Researcher: The target is a bacterial HicB-like antitoxin domain-containing protein, from a toxin-antitoxin system.

Target sequence: MSYQINIVIEEDNDGFYAYCPQLEGCQSQGDSLEEAKQNINEAVELYIETLSEEEKQSLLQKKVTSAAARK

Starting nanobody, numbered sequentially along the chain: QVQLQESGGGLVQAGGSLRLSCAASGRTFSLYGMGWFRQAPGKEREFVTAISATGRYTNYADSVKGRFTISRDNAKNTAYLQMNSLKPEDTAVYYCAGALFAFGKRASLFDYWGQGTQVTVSS

Predicted starting complex, target first:
């Protein structure tokens, strides 16, 4: 069974910052989009390997939706 | 949860070499990205190098590329920094840092820090 794990990548003057909203503390960064993606993927794999089967099932039930807020 | 202790610092002549070690105590060292940062007197702490949890990926500050090498031995719960061709501007306190489920260059990614070890490079 595969997991849909959502990744958010933020770009600023210092580079690309990646994190996973579904996994507390799972984060990485890189000097390019591709590097940040590469780095966060390793972090996600390690994180998933530490989860119990119950925790993994909880991830499968979560949905992440993005929306824009007006200011 | 990890506790980190640096060793291997000291006084060395310009052009010389030192090897720093960062011993980790606690469980699951293999889940941590590891980094080295340094702080010279009157300056802000700066990134030196980092290695991912598996050891597959590394980053180096431009100022140390080709001279410094980061490595890790997950069986020994230890990260290493080999410093070659040392320059007076490398003089600083060197800090080992750990980031659970994380890897990158920013200090804010690292939640666990050692006490630091002094490296002094004389001209």
């Amino acid at each position: 069974m595969s997991y849909q794990i959502n990744i958010v990548i933020e770009e600023d003057n210092d580079g690309f910052y990646a994190y996973c909203p579904q996994l507390e503390g799972c984060q990485s960064q890189g000097d390019s989009l591709e590097e940040a993606k590469q780095n966060i993927n390793e972090a996600v794999e390690l994180y998933i390997e530490t989860l119990s089967e119950e925790e993994k099932q909880s991830l499968l039930q979560k949905k992440v939706t993005s929306a824009a807020a007006r200011k | 949860q990890v506790q980190l202790q640096e060793s291997g610092g000291g006084l060395v002549q310009a052009g010389g070499s030192l090897r720093l070690s960062c011993a980790a105590s606690g469980r699951t060292f293999s889940l941590y990205g590891m980094g080295w940062f340094r702080q010279a007197p009157g300056k802000e702490r700066e990134f030196v190098t980092a290695i991912s949890a598996t050891g597959r990926y590394t980053n180096y500050a431009d100022s140390v590329k080709g001279r410094f090498t980061i490595s890790r031995d997950n069986a020994k719960n230890t990260a290493y920094l080999q410093m070659n061709s040392l320059k007076p501007e490398d003089t600083a306190v060197y800090y080992c840092a750990g980031a659970l489920f994380a890897f990158g260059k920013r200090a804010s990614l690292f939640d666990y820090w050692g006490q630091g070890t002094q490296v002094t490079v004389s001209s």

Modeller: The structures here are computed rather than measured, so every effect on binding is a prediction.

Researcher: The binder's Leu100, in CDR3, only grazes the target's Gly25. What does Leu100 to Met do?

Modeller: The predicted effect is neutral, and the parent, the best design so far, stays. The mutant's pose is uncertain, but exchanging hydrophobic side chains at so marginal a contact plausibly matters little.

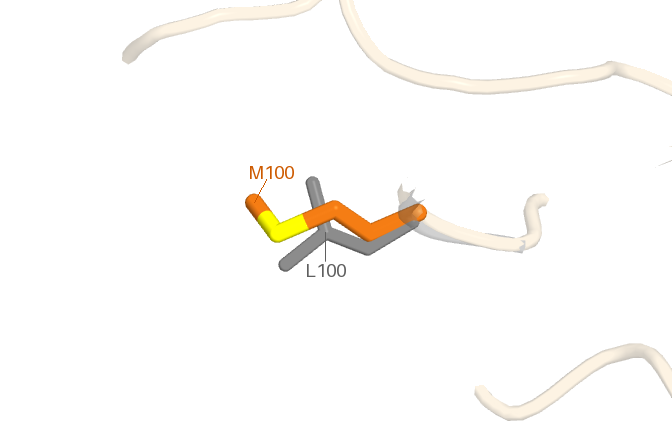
Leu100 to Met, with the old side chain gray and the new one orange; target residues, blue in these close-ups, are too distant to appear. Throughout, dashed lines are the polar contacts of just the one model drawn; the text follows the consensus of the predictions, so the two can differ.

Researcher: In CDR2, Thr54 packs against the target's Glu42 and hydrogen-bonds to it through both backbone and side chain. What about Thr54 to Ala?

Modeller: The modelled interface is about as good as before, so the parent stands. No reliable pose emerges, though the result suggests the threonine hydroxyl is dispensable.

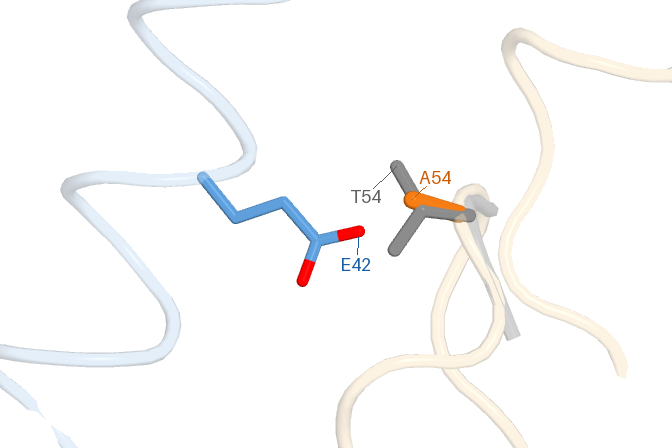
Thr54 to Ala, beside the target's Glu42.

Researcher: Tyr57, also in CDR2, rests against the target's Gln38 and Glu42. And Tyr57 to Arg?

Modeller: Predicted stability hardly moves, and the parent is kept. Arginine might trade ring packing for attraction to Glu42, but its placement is too uncertain to tell.

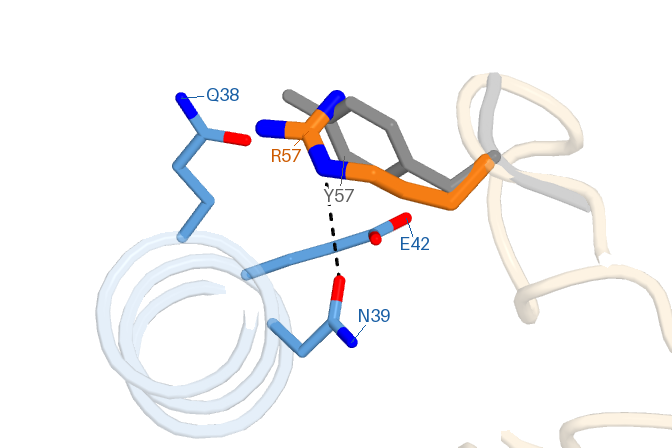
Tyr57 to Arg, with the target's Gln38, Asn39 and Glu42.

Researcher: CDR2's Ser52 hydrogen-bonds to the target's Glu42. How does Ser52 to Pro fare?

Modeller: It is predicted to destabilize the complex and is dropped. There is no dependable pose, but proline cannot donate that hydrogen bond and may distort the loop.

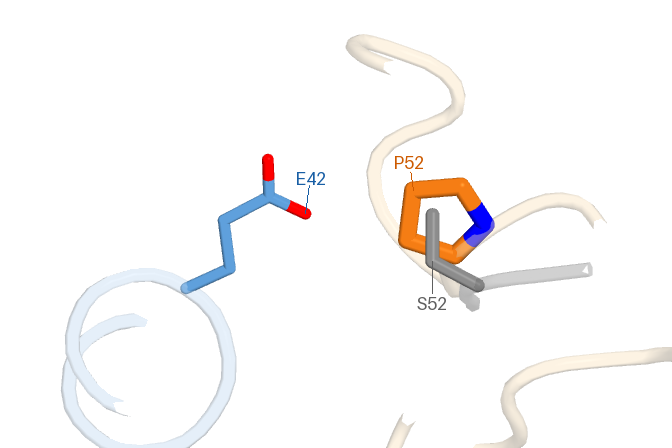
Ser52 to Pro, near the target's Glu42.

Researcher: Back at Thr54, with its bonds to the target's Glu42, what about Thr54 to Glu?

Modeller: The predicted effect is negative, so threonine stays. The geometry is unresolved, but a carboxylate beside Glu42 would probably be repelled.

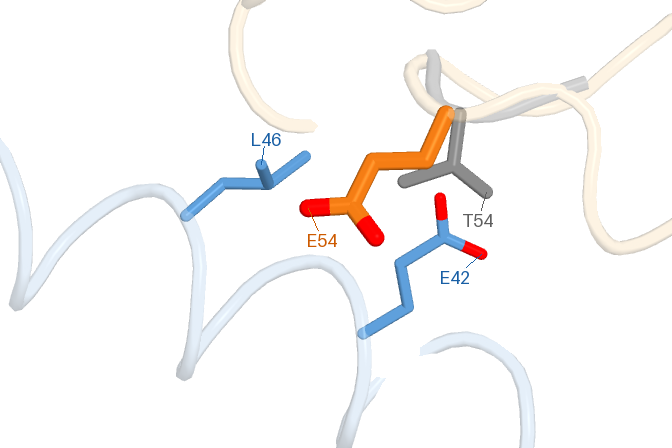
Thr54 to Glu, with the target's Glu42 and Leu46.

Researcher: Arg106 in CDR3 forms a salt bridge with the target's Asp12, lies against Gln29 and bonds to it through the backbone. What follows from Arg106 to Ser?

Modeller: The modelled interface improves, and this design becomes the parent. Serine loses the salt bridge and only brushes Gln29, so the contacts don't explain the gain. Perhaps the long arginine costs more to accommodate than its bridge repays.

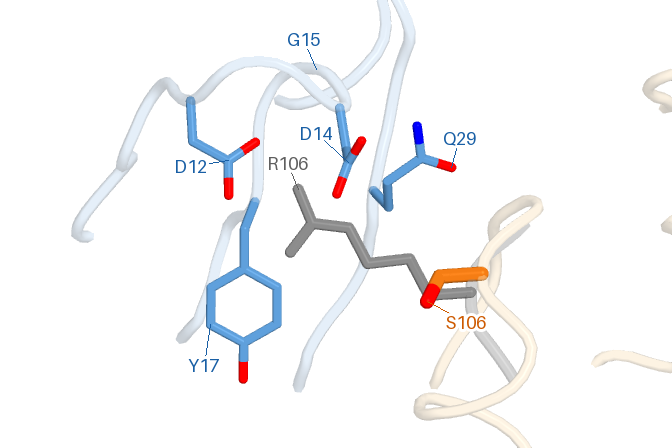
Arg106 to Ser, with the target's Asp12, Asp14, Gly15, Tyr17 and Gln29.

Researcher: Arg56 in CDR2 makes only glancing contact with the target's Glu42 and Glu45. What about Arg56 to Ser?

Modeller: Here the modelled interface deteriorates, and arginine is retained. The new pose is unclear, but a positive charge may help near these glutamates even without close contact.

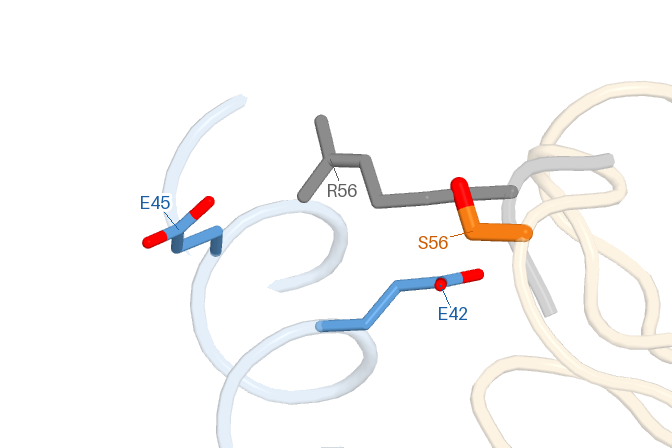
Arg56 to Ser, near the target's Glu42 and Glu45.

Researcher: In the parent, CDR3's Leu109 sits against the target's Gln27 and Ser28. What does Leu109 to Phe give?

Modeller: A negative predicted effect, so leucine remains. The ring additionally reaches the target's Tyr17 and Gln29. The binder's Ser106 gains hydrogen bonds to Gln29, while the backbone of its Phe103 bonds to Gln27 instead of Ser28. These contacts don't account for the loss, though the ring may be too bulky.

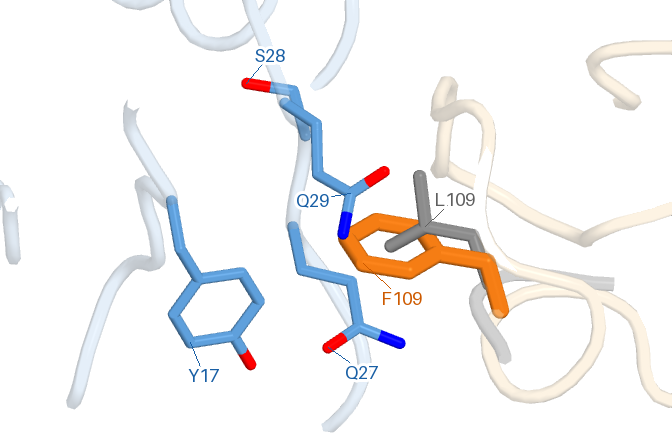
Leu109 to Phe, with the target's Tyr17, Gln27, Ser28 and Gln29.

Researcher: Returning to Ser52 and its hydrogen bond to the target's Glu42, how about Ser52 to Asn?

Modeller: This is predicted to destabilize the complex and is set aside, with no trustworthy pose. Asparagine can donate hydrogen bonds, so alongside the proline result this suggests that serine's small size and particular geometry matter.

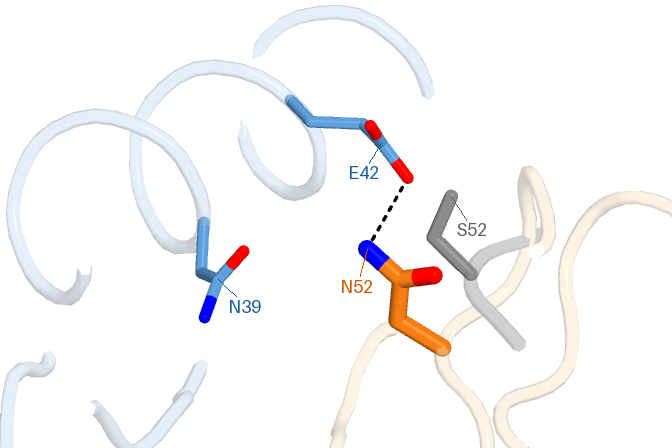
Ser52 to Asn, with the target's Asn39 and Glu42.

Researcher: Gly104 in CDR3 lightly touches the target's Gln29. What happens with Gly104 to Arg?

Modeller: The predicted effect is strongly negative, and glycine stays. The mutant cannot be placed reliably. There may be no room for a large side chain, or the loop may need glycine's backbone freedom.

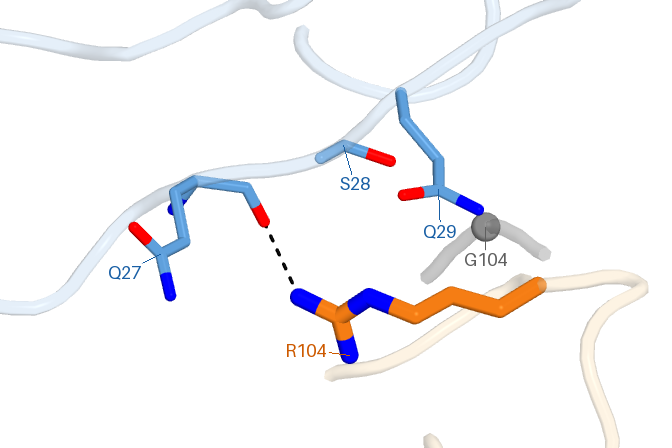
Gly104 to Arg, beside the target's Gln27, Ser28 and Gln29.

Researcher: Its neighbor Lys105 has a salt bridge to the target's Asp31 and a backbone hydrogen bond to Gln29. And Lys105 to Tyr?

Modeller: That is predicted to stabilize the complex, giving a new parent. Tyrosine keeps the backbone bond, lies across the target's Gln29 and Gly30, and hydrogen-bonds to the backbones of Asp14 and Gly30. The binder's Phe103 and Ser106 change bonds just as they did with Leu109 to Phe. Since that design lost ground, the likelier benefit is the flat ring and its hydroxyl fitting over the exposed strand.

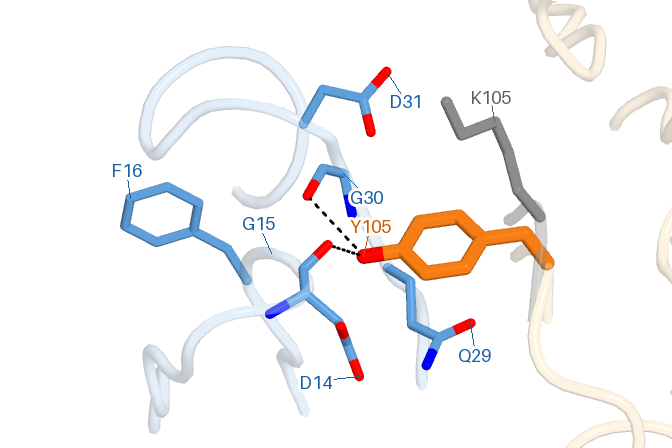
Lys105 to Tyr, with the target's Asp14, Gly15, Phe16, Gln29, Gly30 and Asp31.

Researcher: Ser106 now bonds to the target's Gln29 through both backbone and side chain. What does the reversal, Ser106 to Arg, do in this setting?

Modeller: The modelled interface deteriorates sharply, so serine is kept. Arginine restores the Asp12 salt bridge, packs against Gln29 and retains the backbone bond, but loses the side-chain bond to Gln29. With either lysine or tyrosine next door, the compact serine appears to suit better.

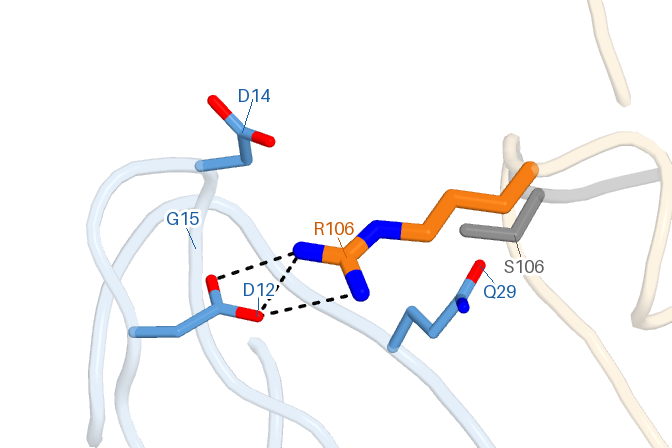
Ser106 to Arg, with the target's Asp12, Asp14, Gly15 and Gln29.

Researcher: Thr54 still bonds to the target's Glu42 and now also leans on Leu46. What about Thr54 to Tyr?

Modeller: Its predicted effect is negative, and the parent stands. Tyrosine gives up the side-chain bond to Glu42 but adds packing on Glu45 and a hydrogen bond to Glu49. The binder's Ala53 also meets Leu46, and its Arg56 forms a salt bridge with Glu45. The contacts leave the decline unexplained; since alanine was tolerated, bulk is a likelier cause than the lost bond.

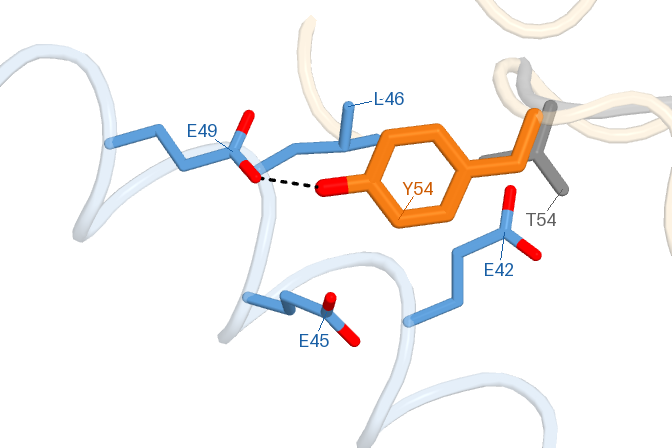
Thr54 to Tyr, with the target's Glu42, Glu45, Leu46 and Glu49.

Researcher: Tyr105 covers the target's Gln29 and Gly30, with hydrogen bonds to those residues and Asp14. How does Tyr105 to Val compare?

Modeller: It is predicted to destabilize the complex severely and is discarded. Only the backbone bond to Gln29 survives. Valine is probably too short to cover the strand, and it has no polar tip.

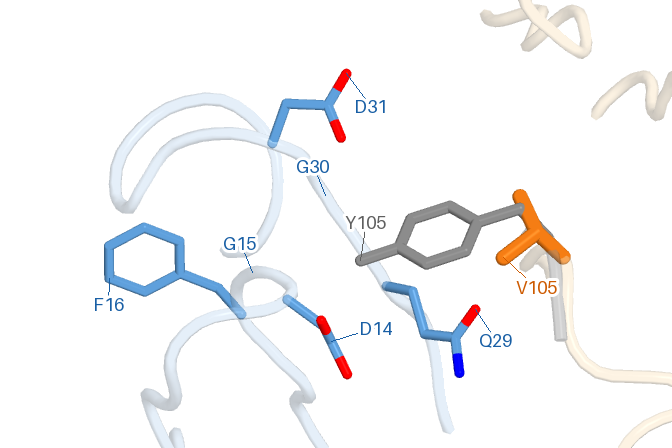
Tyr105 to Val, with the target's Asp14, Gly15, Phe16, Gln29, Gly30 and Asp31.

Researcher: Asn59 in CDR2 scarcely reaches the target's Asp31. What comes of Asn59 to Tyr?

Modeller: The predicted effect is positive, and the mutation joins the parent. Tyr59 hydrogen-bonds to Glu35 and Asn39 on the target's helix, while the binder's Tyr105 exchanges its Asp14 bond for one to Asp31. The longer side chain seems to span a gap that asparagine could not.

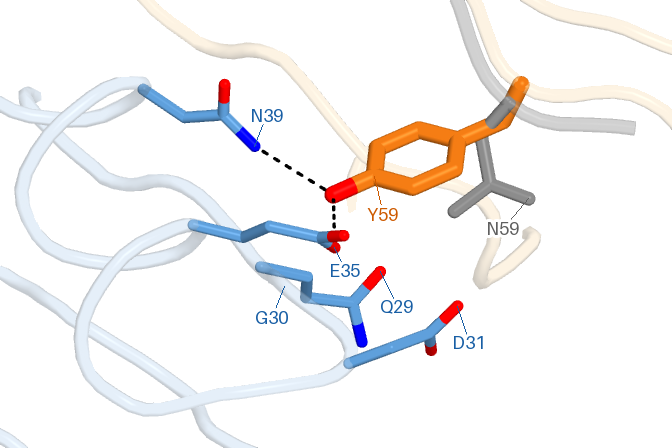
Asn59 to Tyr, with the target's Gln29, Gly30, Asp31, Glu35 and Asn39.

Researcher: CDR2's Ala53 bonds to the target's Glu42 through its backbone. What about Ala53 to Lys?

Modeller: The modelled interface deteriorates greatly, so alanine remains. No convincing pose is available. Despite the nearby glutamates, lysine may be too long for a position so close to the helix.

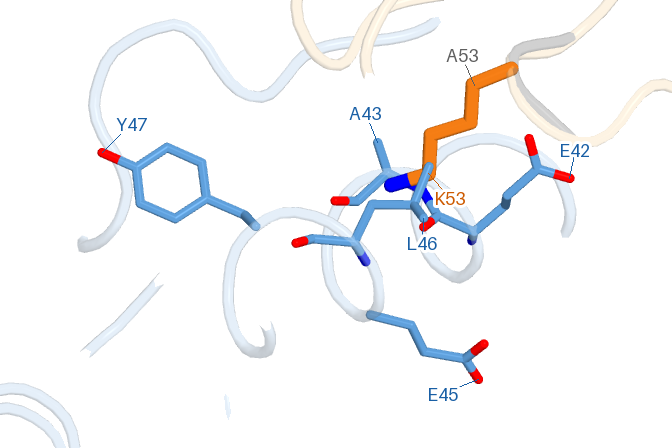
Ala53 to Lys, laid onto the parent's pose, with the target's Glu42, Ala43, Glu45, Leu46 and Tyr47.

Researcher: In CDR1, Ser30 just skims the target's Leu46. And Ser30 to Phe?

Modeller: The predicted effect is negligible, leaving the parent in place. Phenylalanine also only skims Leu46, so it probably buries little extra surface.

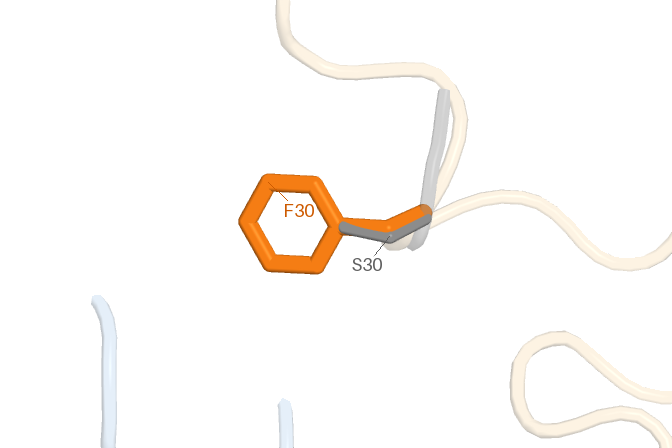
Ser30 to Phe, with no target residue close enough to be drawn.

Researcher: Which design is best overall?

Modeller: The one combining Arg106 to Ser, Lys105 to Tyr and Asn59 to Tyr. It is predicted to bind far better than the starting nanobody, with moderate confidence in its interface.

Final sequence: QVQLQESGGGLVQAGGSLRLSCAASGRTFSLYGMGWFRQAPGKEREFVTAISATGRYTYYADSVKGRFTISRDNAKNTAYLQMNSLKPEDTAVYYCAGALFAFGYSASLFDYWGQGTQVTVSS

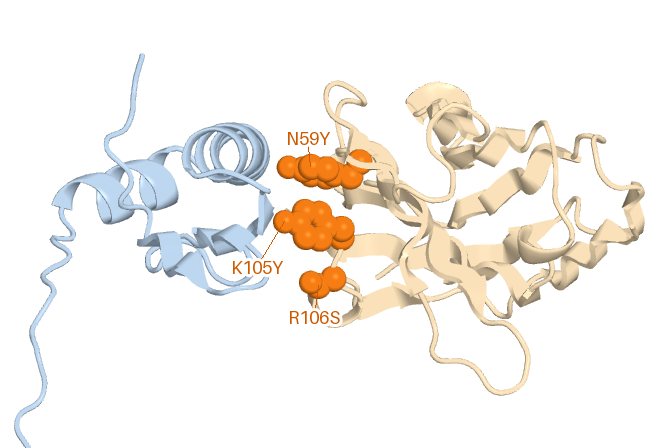
The final complex, with the target pale blue, the binder pale orange and side chains that differ from the start as orange spheres.

Researcher: What does this target want from a binder?

Modeller: The predictions favor a CDR3 that pairs with the target's Gln27 to Gly30 strand through the backbones of Phe101 and Phe103. Alongside that pairing, they prefer glycine at 104, tyrosine's ring and hydroxyl at 105, a small polar serine at 106, and leucine over phenylalanine at 109. The binder's Phe101 and Leu31 cover the helix around Leu46 and Thr50, though neither was varied.

In CDR2, they favor small residues at 52 to 54 around the target's Glu42, a positive charge at 56, and a tyrosine at 59 reaching Glu35 and Asn39. They argue against an acid at 54, large side chains at 52 to 54 or 104, valine at 105 and arginine at 106, where even a salt bridge comes with weaker predicted binding.